# Reading an antibody interface with SsrA-binding protein

The target is SsrA-binding protein from Mesoplasma florum, the partner of tmRNA in rescuing stalled ribosomes. The site combines a largely hydrophobic patch of strands with loops rich in charged and polar side chains.

Target sequence: MGEHVIALNKKAKFNYEILETWEAGIELYGPEIKSIRNHEANIAEAFILIRKKEAFLINANIKKYDYANFVKGIDPLRTRKLLLHKKEINKILKRVMLEKLTIVPLRLYLKGNYAKLEIGLGRGKKIHDKRETIKKRDIERKEMRKYKY

Starting antibody Fv: VH: DVQLQESGPSLVKPSQTLSLTCSVTGDSITSRTWSWIRKFPGNRLEYMGYVFNKDNQYYNPSLKSRISITRDTSKNQYYLDLNSVTTEDTATYYCANYSGDYWGQGTLVTVSA VL: DIVLTQSPATLSVTPGNSVSLSCRASQSVILVLHWYQQKSHESPRLLIKAVSQRMSGIPSRFSGSGSGTDFTLSINSVETEDFGMYFCQQALESPRTFGGGTKLEIK

Computed backbone of the complex, before any changes:
Amino acid sequence: MGEHVIALNKKAKFNYEILETWEAGIELYGPEIKSIRNHEANIAEAFILIRKKEAFLINANIKKYDYANFVKGIDPLRTRKLLLHKKEINKILKRVMLEKLTIVPLRLYLKGNYAKLEIGLGRGKKIHDKRETIKKRDIERKEMRKYKY
Amino acid sequence: DVQLQESGPSLVKPSQTLSLTCSVTGDSITSRTWSWIRKFPGNRLEYMGYVFNKDNQYYNPSLKSRISITRDTSKNQYYLDLNSVTTEDTATYYCANYSGDYWGQGTLVTVSA
Amino acid sequence: DIVLTQSPATLSVTPGNSVSLSCRASQSVILVLHWYQQKSHESPRLLIKAVSQRMSGIPSRFSGSGSGTDFTLSINSVETEDFGMYFCQQALESPRTFGGGTKLEIK
């Protein structure tokens, strides 16, 4: 079995042209993996920061598992460390600085028994590019209305 | 285009429960995490808490279990309930998404006998 | 709770001049520090996310810098629509906390 997608950052491609991607691990408390397996996670508002050559996932919501004896008081939105090779972090940092790119989370998925996050380097879309994306979305909505006749 | 609008009473008596509604349009309430924030006289802001769903919420410890934040997906609304209010709960109350991209206009709630 | 201390409390400026607003955290917030603007009778508006990431539609005269505990919002060539309150917010640890604000007013 390949990858099992849990959550998508649906607005990433609307806001960014994605230039390169990587697979990151996520440092979790034990109960959090159970929530991920149950699709009780959301990355729509998440973003990624790198400081002192460590990557962090911010604003990712992972439901706390109600089997509470293990870890009490986990904030579903707590900051989590991402697991990337040092070479990957160095490349990401270099490209972000030189090309003025943003690190965006794209999808959360299961790969075997482990949770993984696909991250990408994104270039912010100009107003013209966003209007073209909006036009395509409006055309698709217009096609949907036709079927309702 | 996401829009938020607070509604509820503008005047609440001490010891009562303050109940506010945030109506969300332009997005499904299930797609984001939703917050309540209040601004006291004197421009002090306090993050009150958030809800994602019935089993996924967070409340500021300063509110000591007086607070409940819930949602109703069929109405695309979420709610603030703040129990046992005092005059110190007088503030402008805002709903917002967790990222802070979208805010309601705010509603002033006065707690007074 | 992480305390954010903003200084100065009030900053008077003549339009056209540049200013810097300070936010100091009681402990490191890494880069999870946001800046909000609030004009009279308006809701807070997110200006800058994560220290330096300017939100769409925010003029380029706004910029942010800093890391760890010390952060700065800079406004180059202040315009009349910039007057109002400015708040920093940390979102590294729960509860999220705000600074006490800086009032930017006309000199």
């Amino acid at each position: 079995m390949g990858e099992h997608v849990i959550a998508l950052n649906k607005k990433a491609k609307f806001n960014y042209e994605i230039l390169e991607t990587w697979e990151a691990g996520i440092e979790l408390y034990g109960p959090e993996i159970k929530s991920i397996r149950n699709h009780e996670a959301n990355i729509a508002e998440a973003f990624i920061l790198i400081r002192k050559k460590e990557a962090f996932l911010i604003n990712a919501n992972i439901k706390k598992y109600d089997y509470a004896n293990f870890v009490k008081g986990i904030d579903p939105l707590r900051t989590r460390k991402l697991l990337l090779h040092k070479k990957e972090i160095n490349k990401i940092l270099k490209r972000v600085m030189l090309e003025k790119l943003t690190i965006v989370p794209l999808r959360l998925y299961l790969k075997g028994n482990y949770a993984k996050l696909e991250i990408g380097l994104g270039r912010g879309k100009k107003i013209h590019d966003k209007r073209e994306t909006i036009k395509k979305r409006d055309i698709e909505r217009k096609e949907m209305r036709k079927y309702k006749y | 285009d996401v829009q938020l609008q607070e509604s509820g009473p503008s005047l609440v008596k001490p010891s009562q429960t303050l109940s506010l509604t945030c109506s969300v349009t332009g997005d499904s309430i299930t797609s984001r995490t939703w917050s309540w924030i209040r601004k006291f006289p004197g421009n002090r802001l306090e993050y009150m808490g958030y809800v994602f769903n019935k089993d996924n919420q967070y409340y500021n410890p300063s509110l000591k279990s007086r607070i409940s934040i819930t949602r109703d997906t069929s109405k695309n609304q979420y709610y603030l309930d703040l129990n046992s209010v005092t005059t110190e709960d007088t503030a402008t109350y805002y709903c917002a998404n967790y990222s802070g991209d979208y805010w309601g206009q705010g509603t002033l709630v006065t707690v007074s006998a | 709770d992480i305390v954010l201390t903003q200084s100065p409390a009030t900053l008077s400026v003549t339009p056209g001049n540049s200013v810097s607003l300070s936010c100091r955290a009681s402990q490191s917030v890494i880069l999870v520090l946001h800046w909000y603007q609030q004009k009279s009778h308006e809701s807070p508006r997110l200006l800058i996310k994560a220290v330096s990431q300017r939100m769409s539609g925010i003029p380029s005269r706004f910029s942010g810098s800093g890391s760890g505990t010390d952060f700065t919002l800079s406004i180059n060539s202040v315009e009349t629509e910039d007057f109002g309150m400015y708040f920093c917010q940390q979102a590294l640890e729960s509860p999220r906390t705000f600074g006490g604000g800086t009032k930017l007013e006309i000199k």

Every structure and outcome here comes from computation, and none has been measured. HC and LC mark the antibody's heavy and light chains, and residues without either label belong to the target. Numbering runs sequentially along each chain.

At the start, the heavy chain meets the target loops around Glu45, Asn61, Asp75 and Leu77, while the light chain covers strand residues Phe47, Leu49, Phe56 and Ile58. Each variant is made from the best design so far, called the parent.

## 1. LC Arg96Glu

The predicted verdict on LC Arg96Glu is sharply reduced binding. The arginine only grazes target Asn59, yet with glutamate the antibody has no reliable pose. So light a contact does not explain the loss, though the charge reversal may matter at a site containing Glu45 and Asp75.

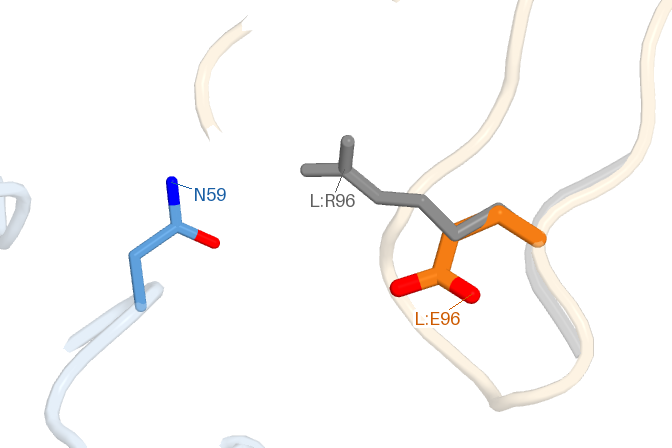
LC Arg96Glu near target Asn59, with the variant laid onto the parent's pose, the old side chain gray, the new one orange and the target blue. Only one of the repeated predictions is pictured each time, with dashes for its possible hydrogen bonds; the text counts only contacts that most of the models share.

## 2. HC Thr33Ser, Asp55Glu and Tyr58Glu

Together, HC Thr33Ser, Asp55Glu and Tyr58Glu make for a worse predicted binder. HC Ser33 keeps the backbone hydrogen bond to target Glu45 but trades packing on Leu77 for a bond to Asn61. HC Glu55 retains the salt bridge to Lys63 while approaching Glu40.

HC Glu58 pairs with Lys64 but brings negative charge close to Asp75, where the tyrosine rested, and LC Ser94 loses its bond to that aspartate. Repulsion may outweigh the gains, but no single replacement can be blamed.

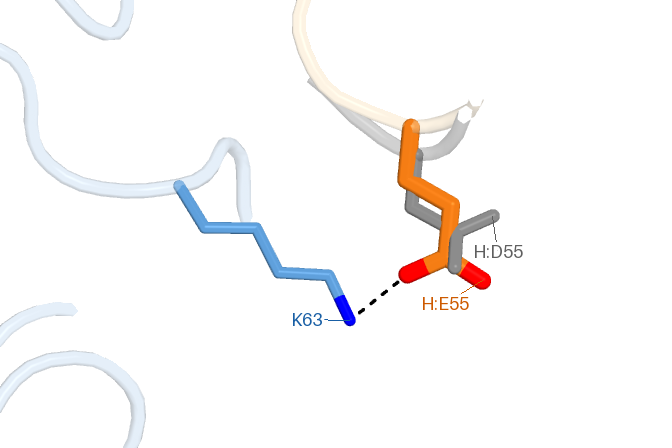
HC Asp55Glu beside target Lys63.

## 3. HC Thr33Tyr

Applied to the parent, HC Thr33Tyr strongly disfavors modelled binding. Threonine lies against target Leu77 and bonds to Glu45 through its backbone, whereas tyrosine leaves the complex without a dependable arrangement. The ring is probably too large for this space.

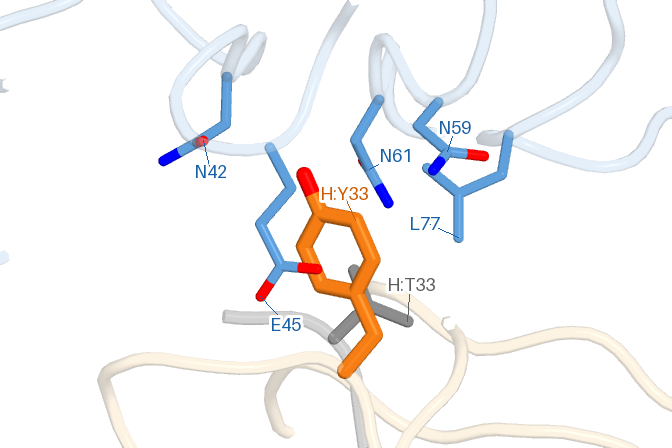
HC Thr33Tyr among target Asn42, Glu45, Asn59, Asn61 and Leu77.

## 4. HC Tyr98Lys

In predicted binding, the HC Tyr98Lys variant is severely impaired. The tyrosine rests on target Asn59 and Leu77, with its backbone bonded to Glu45. With lysine, no convincing pose emerges. A flexible, charged chain is presumably a poor substitute for a flat ring against leucine.

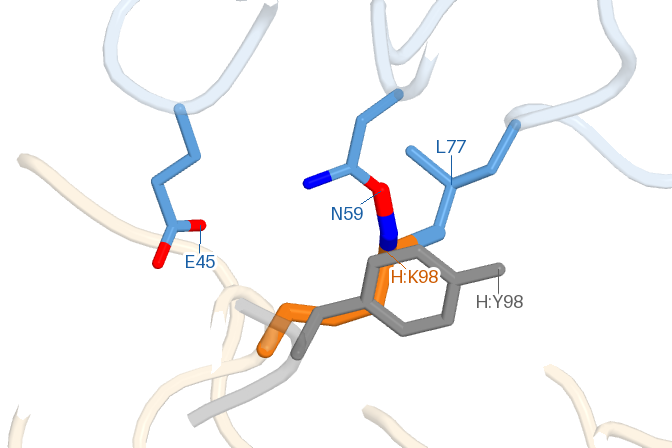
HC Tyr98Lys with target Glu45, Asn59 and Leu77.

## 5. LC Leu31Gly

Computed affinity after LC Leu31Gly is improved. Leucine brushes target Leu49 and Ile50, and glycine is just as lightly engaged with Leu49 and Arg51. These contacts do not account for the gain, although glycine may let the loop settle more comfortably. This variant becomes the parent.

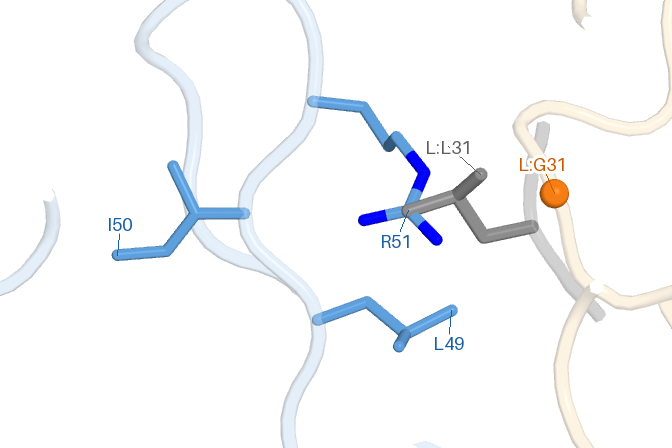
LC Leu31Gly near target Leu49, Ile50 and Arg51.

## 6. HC Ser31Tyr, Asp55Tyr and Tyr98Phe

Under HC Ser31Tyr, Asp55Tyr and Tyr98Phe, expected affinity moves downward. HC position 31 goes from marginal contact to a backbone hydrogen bond with target Asn42. HC Tyr55 still lies against Lys63 but cannot form the salt bridge.

HC Phe98 preserves the packing on Asn59 and Leu77, while neighbouring HC Ser99 loses its hydrogen bonds to Glu45. The polar losses are a plausible cause, though the replacements cannot be judged separately.

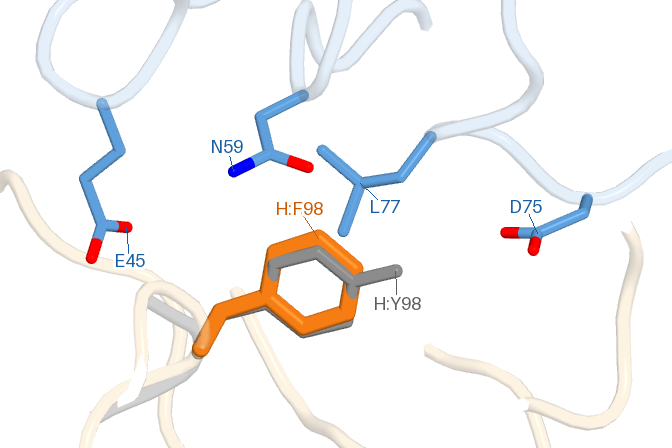
HC Tyr98Phe with target Glu45, Asn59, Asp75 and Leu77.

## 7. HC Asp55Asn, HC Asn56Arg and LC Ser94Asp

The computed verdict on HC Asp55Asn, HC Asn56Arg and LC Ser94Asp is greatly reduced binding. In the parent, HC Asp55 pairs with target Lys63, HC Asn56 bonds to Asn61 and touches Pro76, and LC Ser94 bonds to Asp75. The variant cannot be placed with confidence. Arginine near Lys63 and aspartate near Asp75 could each introduce repulsion.

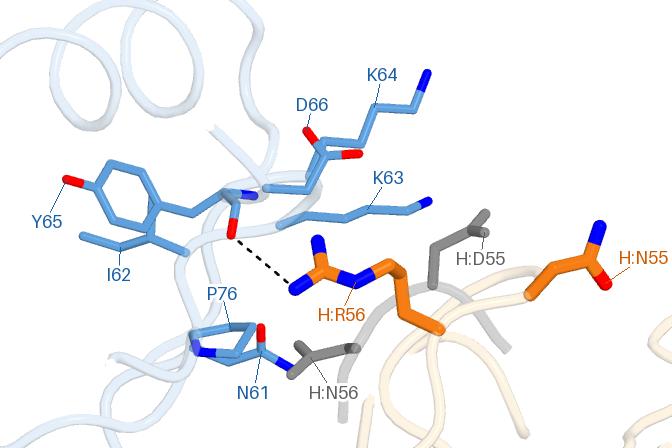
HC Asn56Arg and HC Asp55Asn beside target Asn61 through Asp66 and Pro76.

## 8. LC Ile30Tyr

Against the target, LC Ile30Tyr makes for a weaker predicted binder. Isoleucine sits against target Phe56, while tyrosine leans on Arg51 instead. Packing also disappears between HC Tyr50 and Asp75 and between LC Lys49 and Phe47, suggesting that the larger ring disturbs the fit beyond its own loop.

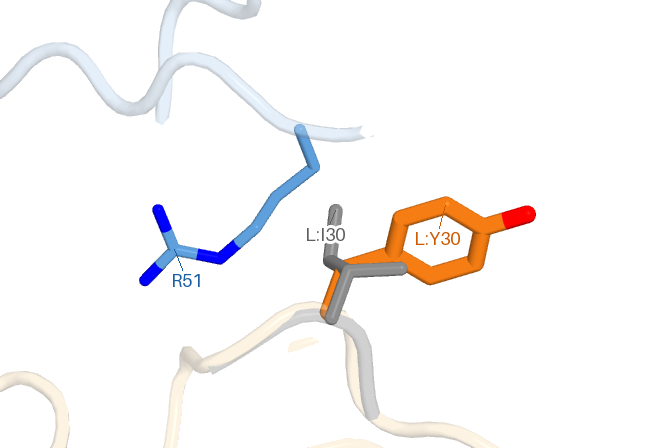
LC Ile30Tyr beside target Arg51, with the parent laid onto the variant's pose.

## 9. LC Ser94Arg

Introduced into the parent, LC Ser94Arg is predicted to disfavor binding. Arginine replaces serine's hydrogen bond to target Asp75 with a salt bridge, and the heavy chain gains bonds to Asn42, Glu45 and Asn61. However, HC Tyr50 loses its hold on Asp75, and HC Thr33 comes off Leu77. The new salt bridge seems not to repay what it displaces.

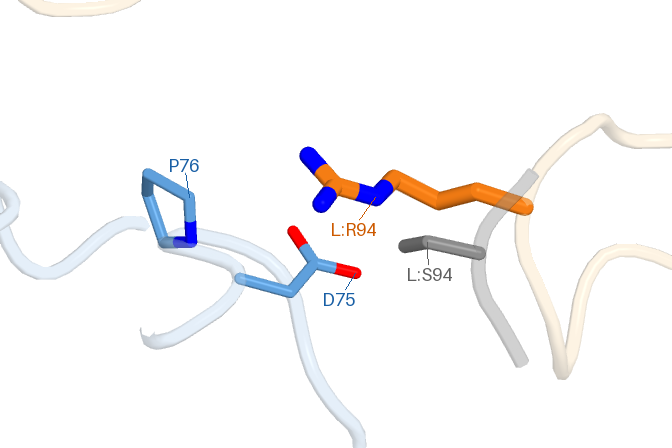
LC Ser94Arg with target Asp75 and Pro76.

## 10. HC Ser99His

Binding by the HC Ser99His variant is computed to improve. Serine bonds to target Glu45 through both backbone and side chain. Histidine instead bonds to the backbone of Glu45 and lies against that residue and Phe47, while HC Thr33 gains a side-chain bond to Glu45.

These gains apparently outweigh the loss of HC Arg32's packing on Glu45 and of HC Asp55's contact with Lys63, salt bridge included. The histidine is carried forward alongside LC Gly31.

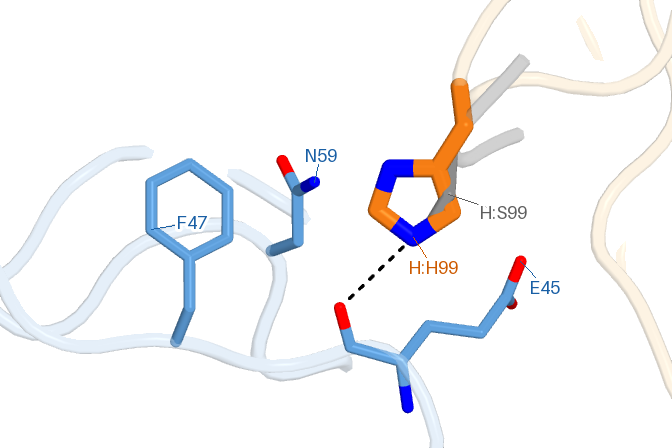
HC Ser99His with target Glu45, Phe47 and Asn59.

## 11. HC Tyr50Asp

Modelled affinity after HC Tyr50Asp is drastically reduced. The tyrosine spans target Asp75 and Leu77, touching both and hydrogen bonding to the former's side chain and the latter's backbone. Aspartate yields no trustworthy pose, probably because it lacks that reach, and its charge may also repel Asp75.

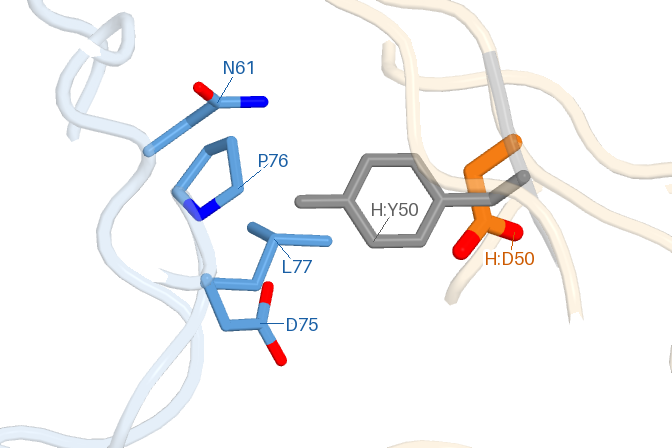
HC Tyr50Asp with target Asn61, Asp75, Pro76 and Leu77.

## 12. HC Arg32Lys, Thr33Ser and Tyr58Asp

Under HC Arg32Lys, Thr33Ser and Tyr58Asp, predicted affinity falls steeply. HC Lys32 rests on target Glu45 and avoids the arginine's close approach to Lys11, but HC Ser33 keeps only its backbone bond to Glu45.

HC Asp58 forms a salt bridge with Lys64, which also gains a bond from the HC Gln57 backbone. Yet an acid now replaces the ring against Asp75, which loses its HC Tyr50 packing and LC Ser94 bond. The resemblance to variant 2 suggests repulsion, though neither variant isolates it.

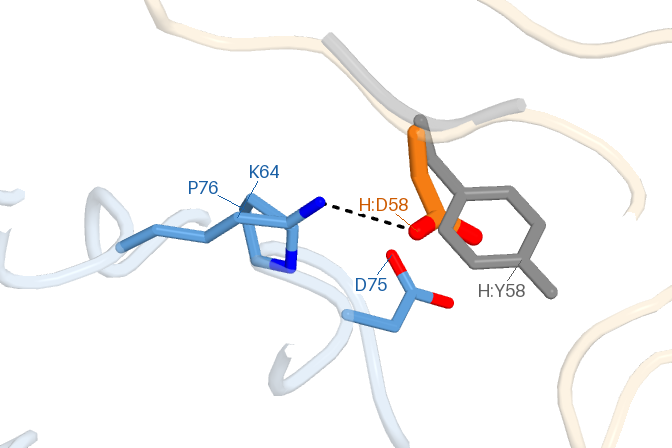
HC Tyr58Asp near target Lys64, Asp75 and Pro76, with the parent laid onto the variant's pose.

## 13. HC Asn56Asp

For HC Asn56Asp, the predicted verdict is much weaker binding. Aspartate keeps asparagine's bond to target Asn61 and its packing on Lys63 and Pro76. HC Arg32 regains contact with Glu45 and HC Asp55 its salt bridge to Lys63, while HC Tyr50 loses packing on Asp75. The contacts hardly explain so large a drop, and the cost of partly burying a charge is only one possibility.

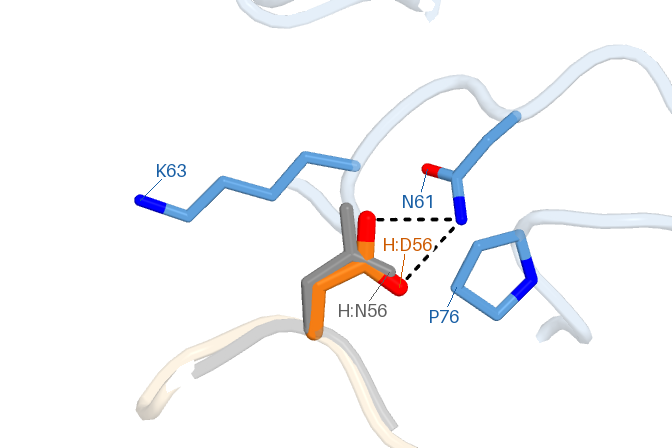
HC Asn56Asp with target Asn61, Lys63 and Pro76.

## 14. HC Gln57Trp

HC Gln57Trp makes for a poorer modelled binder. Glutamine only skims target Lys64 and Pro76, whereas tryptophan bonds to Lys64 through its backbone. HC Asp55 returns to Lys63, but HC Phe52 comes away from Asn61. The indole may disturb the loop without earning any packing of its own.

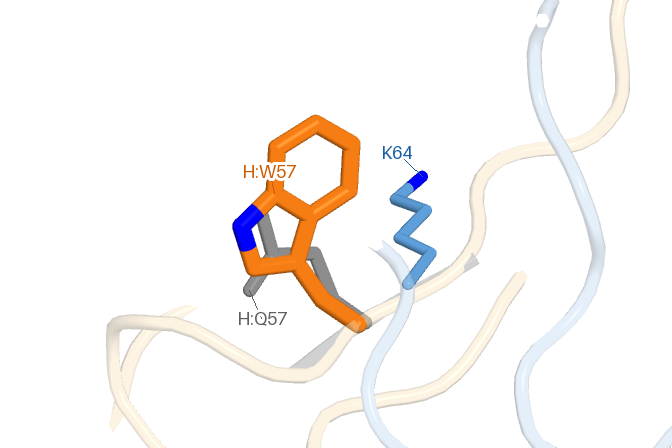
HC Gln57Trp beside target Lys64.

## 15. HC Thr33Ala

Applied to the parent, HC Thr33Ala heavily disfavors computed binding. Threonine's backbone and side-chain bonds to target Glu45 give way to faint contact with Glu45 and Leu77. A new HC Arg32 salt bridge to Glu45 and HC His99 contacts with Asn59 do not compensate. Taken with the tyrosine result, this suggests that the position needs both compactness and a hydroxyl.

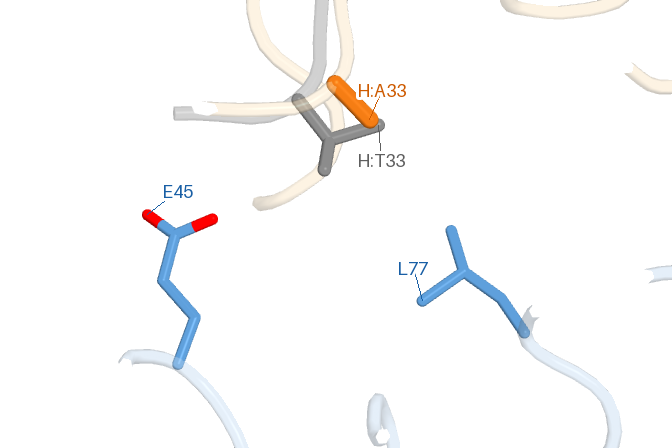
HC Thr33Ala with target Glu45 and Leu77.

## 16. HC Tyr50Val

In expected binding, the HC Tyr50Val variant is badly impaired. Valine makes no lasting target contact where tyrosine held Asp75 and Leu77. The pose shifts: HC Thr33 and HC His99 lose hydrogen bonding to Glu45 as HC Asn97 gains it, and HC Asn56 leaves Pro76. Since neutral valine fails as aspartate does, the missing ring and hydroxyl are the likely common cause.

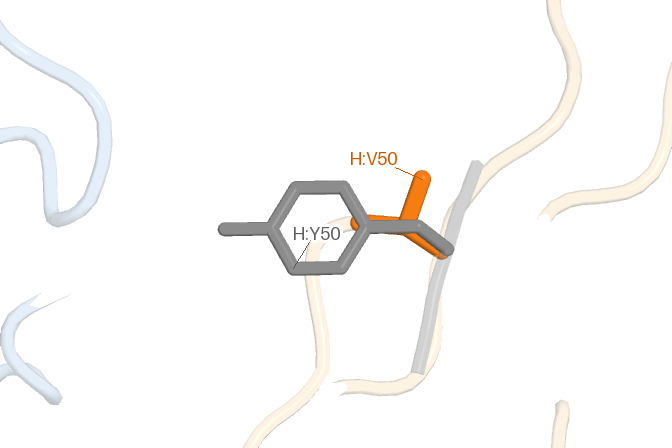
HC Tyr50Val, with the parent laid onto the variant's pose.

## 17. LC Val51Ala, Gln53Glu and Leu92Phe

Predicted affinity after LC Val51Ala, Gln53Glu and Leu92Phe is improved. LC position 51 has no persistent target contact before or after, and LC position 53 gives up a glancing one with Leu49. LC Phe92 keeps leucine's packing and backbone bond with Thr79 and also reaches Phe56. That aromatic contact is an attractive explanation, but it is not tested alone. All three replacements are kept.

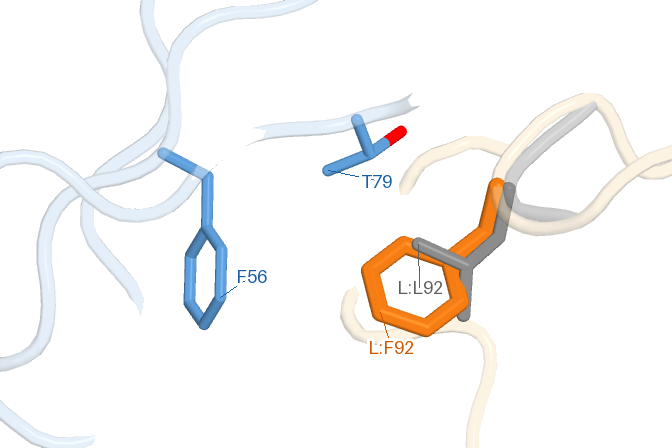
LC Leu92Phe with target Phe56 and Thr79.

## What the target asks of a binder

The best design is variant 17, carrying HC Ser99His with LC Leu31Gly, Val51Ala, Gln53Glu and Leu92Phe. It is predicted to bind far better than the starting antibody, with a confidently modelled interface.

Final sequence: VH: DVQLQESGPSLVKPSQTLSLTCSVTGDSITSRTWSWIRKFPGNRLEYMGYVFNKDNQYYNPSLKSRISITRDTSKNQYYLDLNSVTTEDTATYYCANYHGDYWGQGTLVTVSA VL: DIVLTQSPATLSVTPGNSVSLSCRASQSVIGVLHWYQQKSHESPRLLIKAASERMSGIPSRFSGSGSGTDFTLSINSVETEDFGMYFCQQAFESPRTFGGGTKLEIK

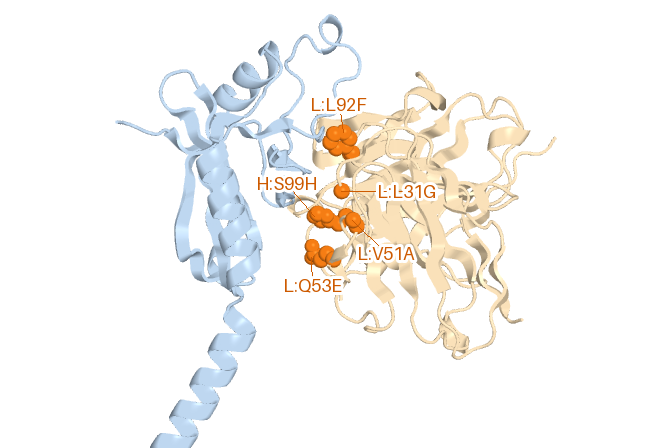
The whole final complex, with the target pale blue, the binder pale orange and side chains that differ from the start as orange spheres.

The predictions favor a heavy chain that holds target Glu45 and Asp75 through neutral hydrogen bonding and covers Leu77 with aromatic rings. That means a compact threonine at HC 33, tyrosines at HC 50 and HC 98, and histidine at HC 99, with an uncharged amide at HC 56 facing Asn61.

On the light chain, they favor isoleucine at LC 30 against Phe56, glycine at LC 31, a small serine at LC 94 beside Asp75, and arginine over glutamate at LC 96. Phenylalanine at LC 92 suits the hydrophobic patch, at least alongside its companion replacements.

They argue against extra bulk at HC 33, HC 57 and LC 30, and against acids at HC 50, HC 56 and possibly HC 58. Every variant that gains a salt bridge has weaker predicted binding, so the predictions favor preserving the existing packing and hydrogen bonds over adding charge pairs.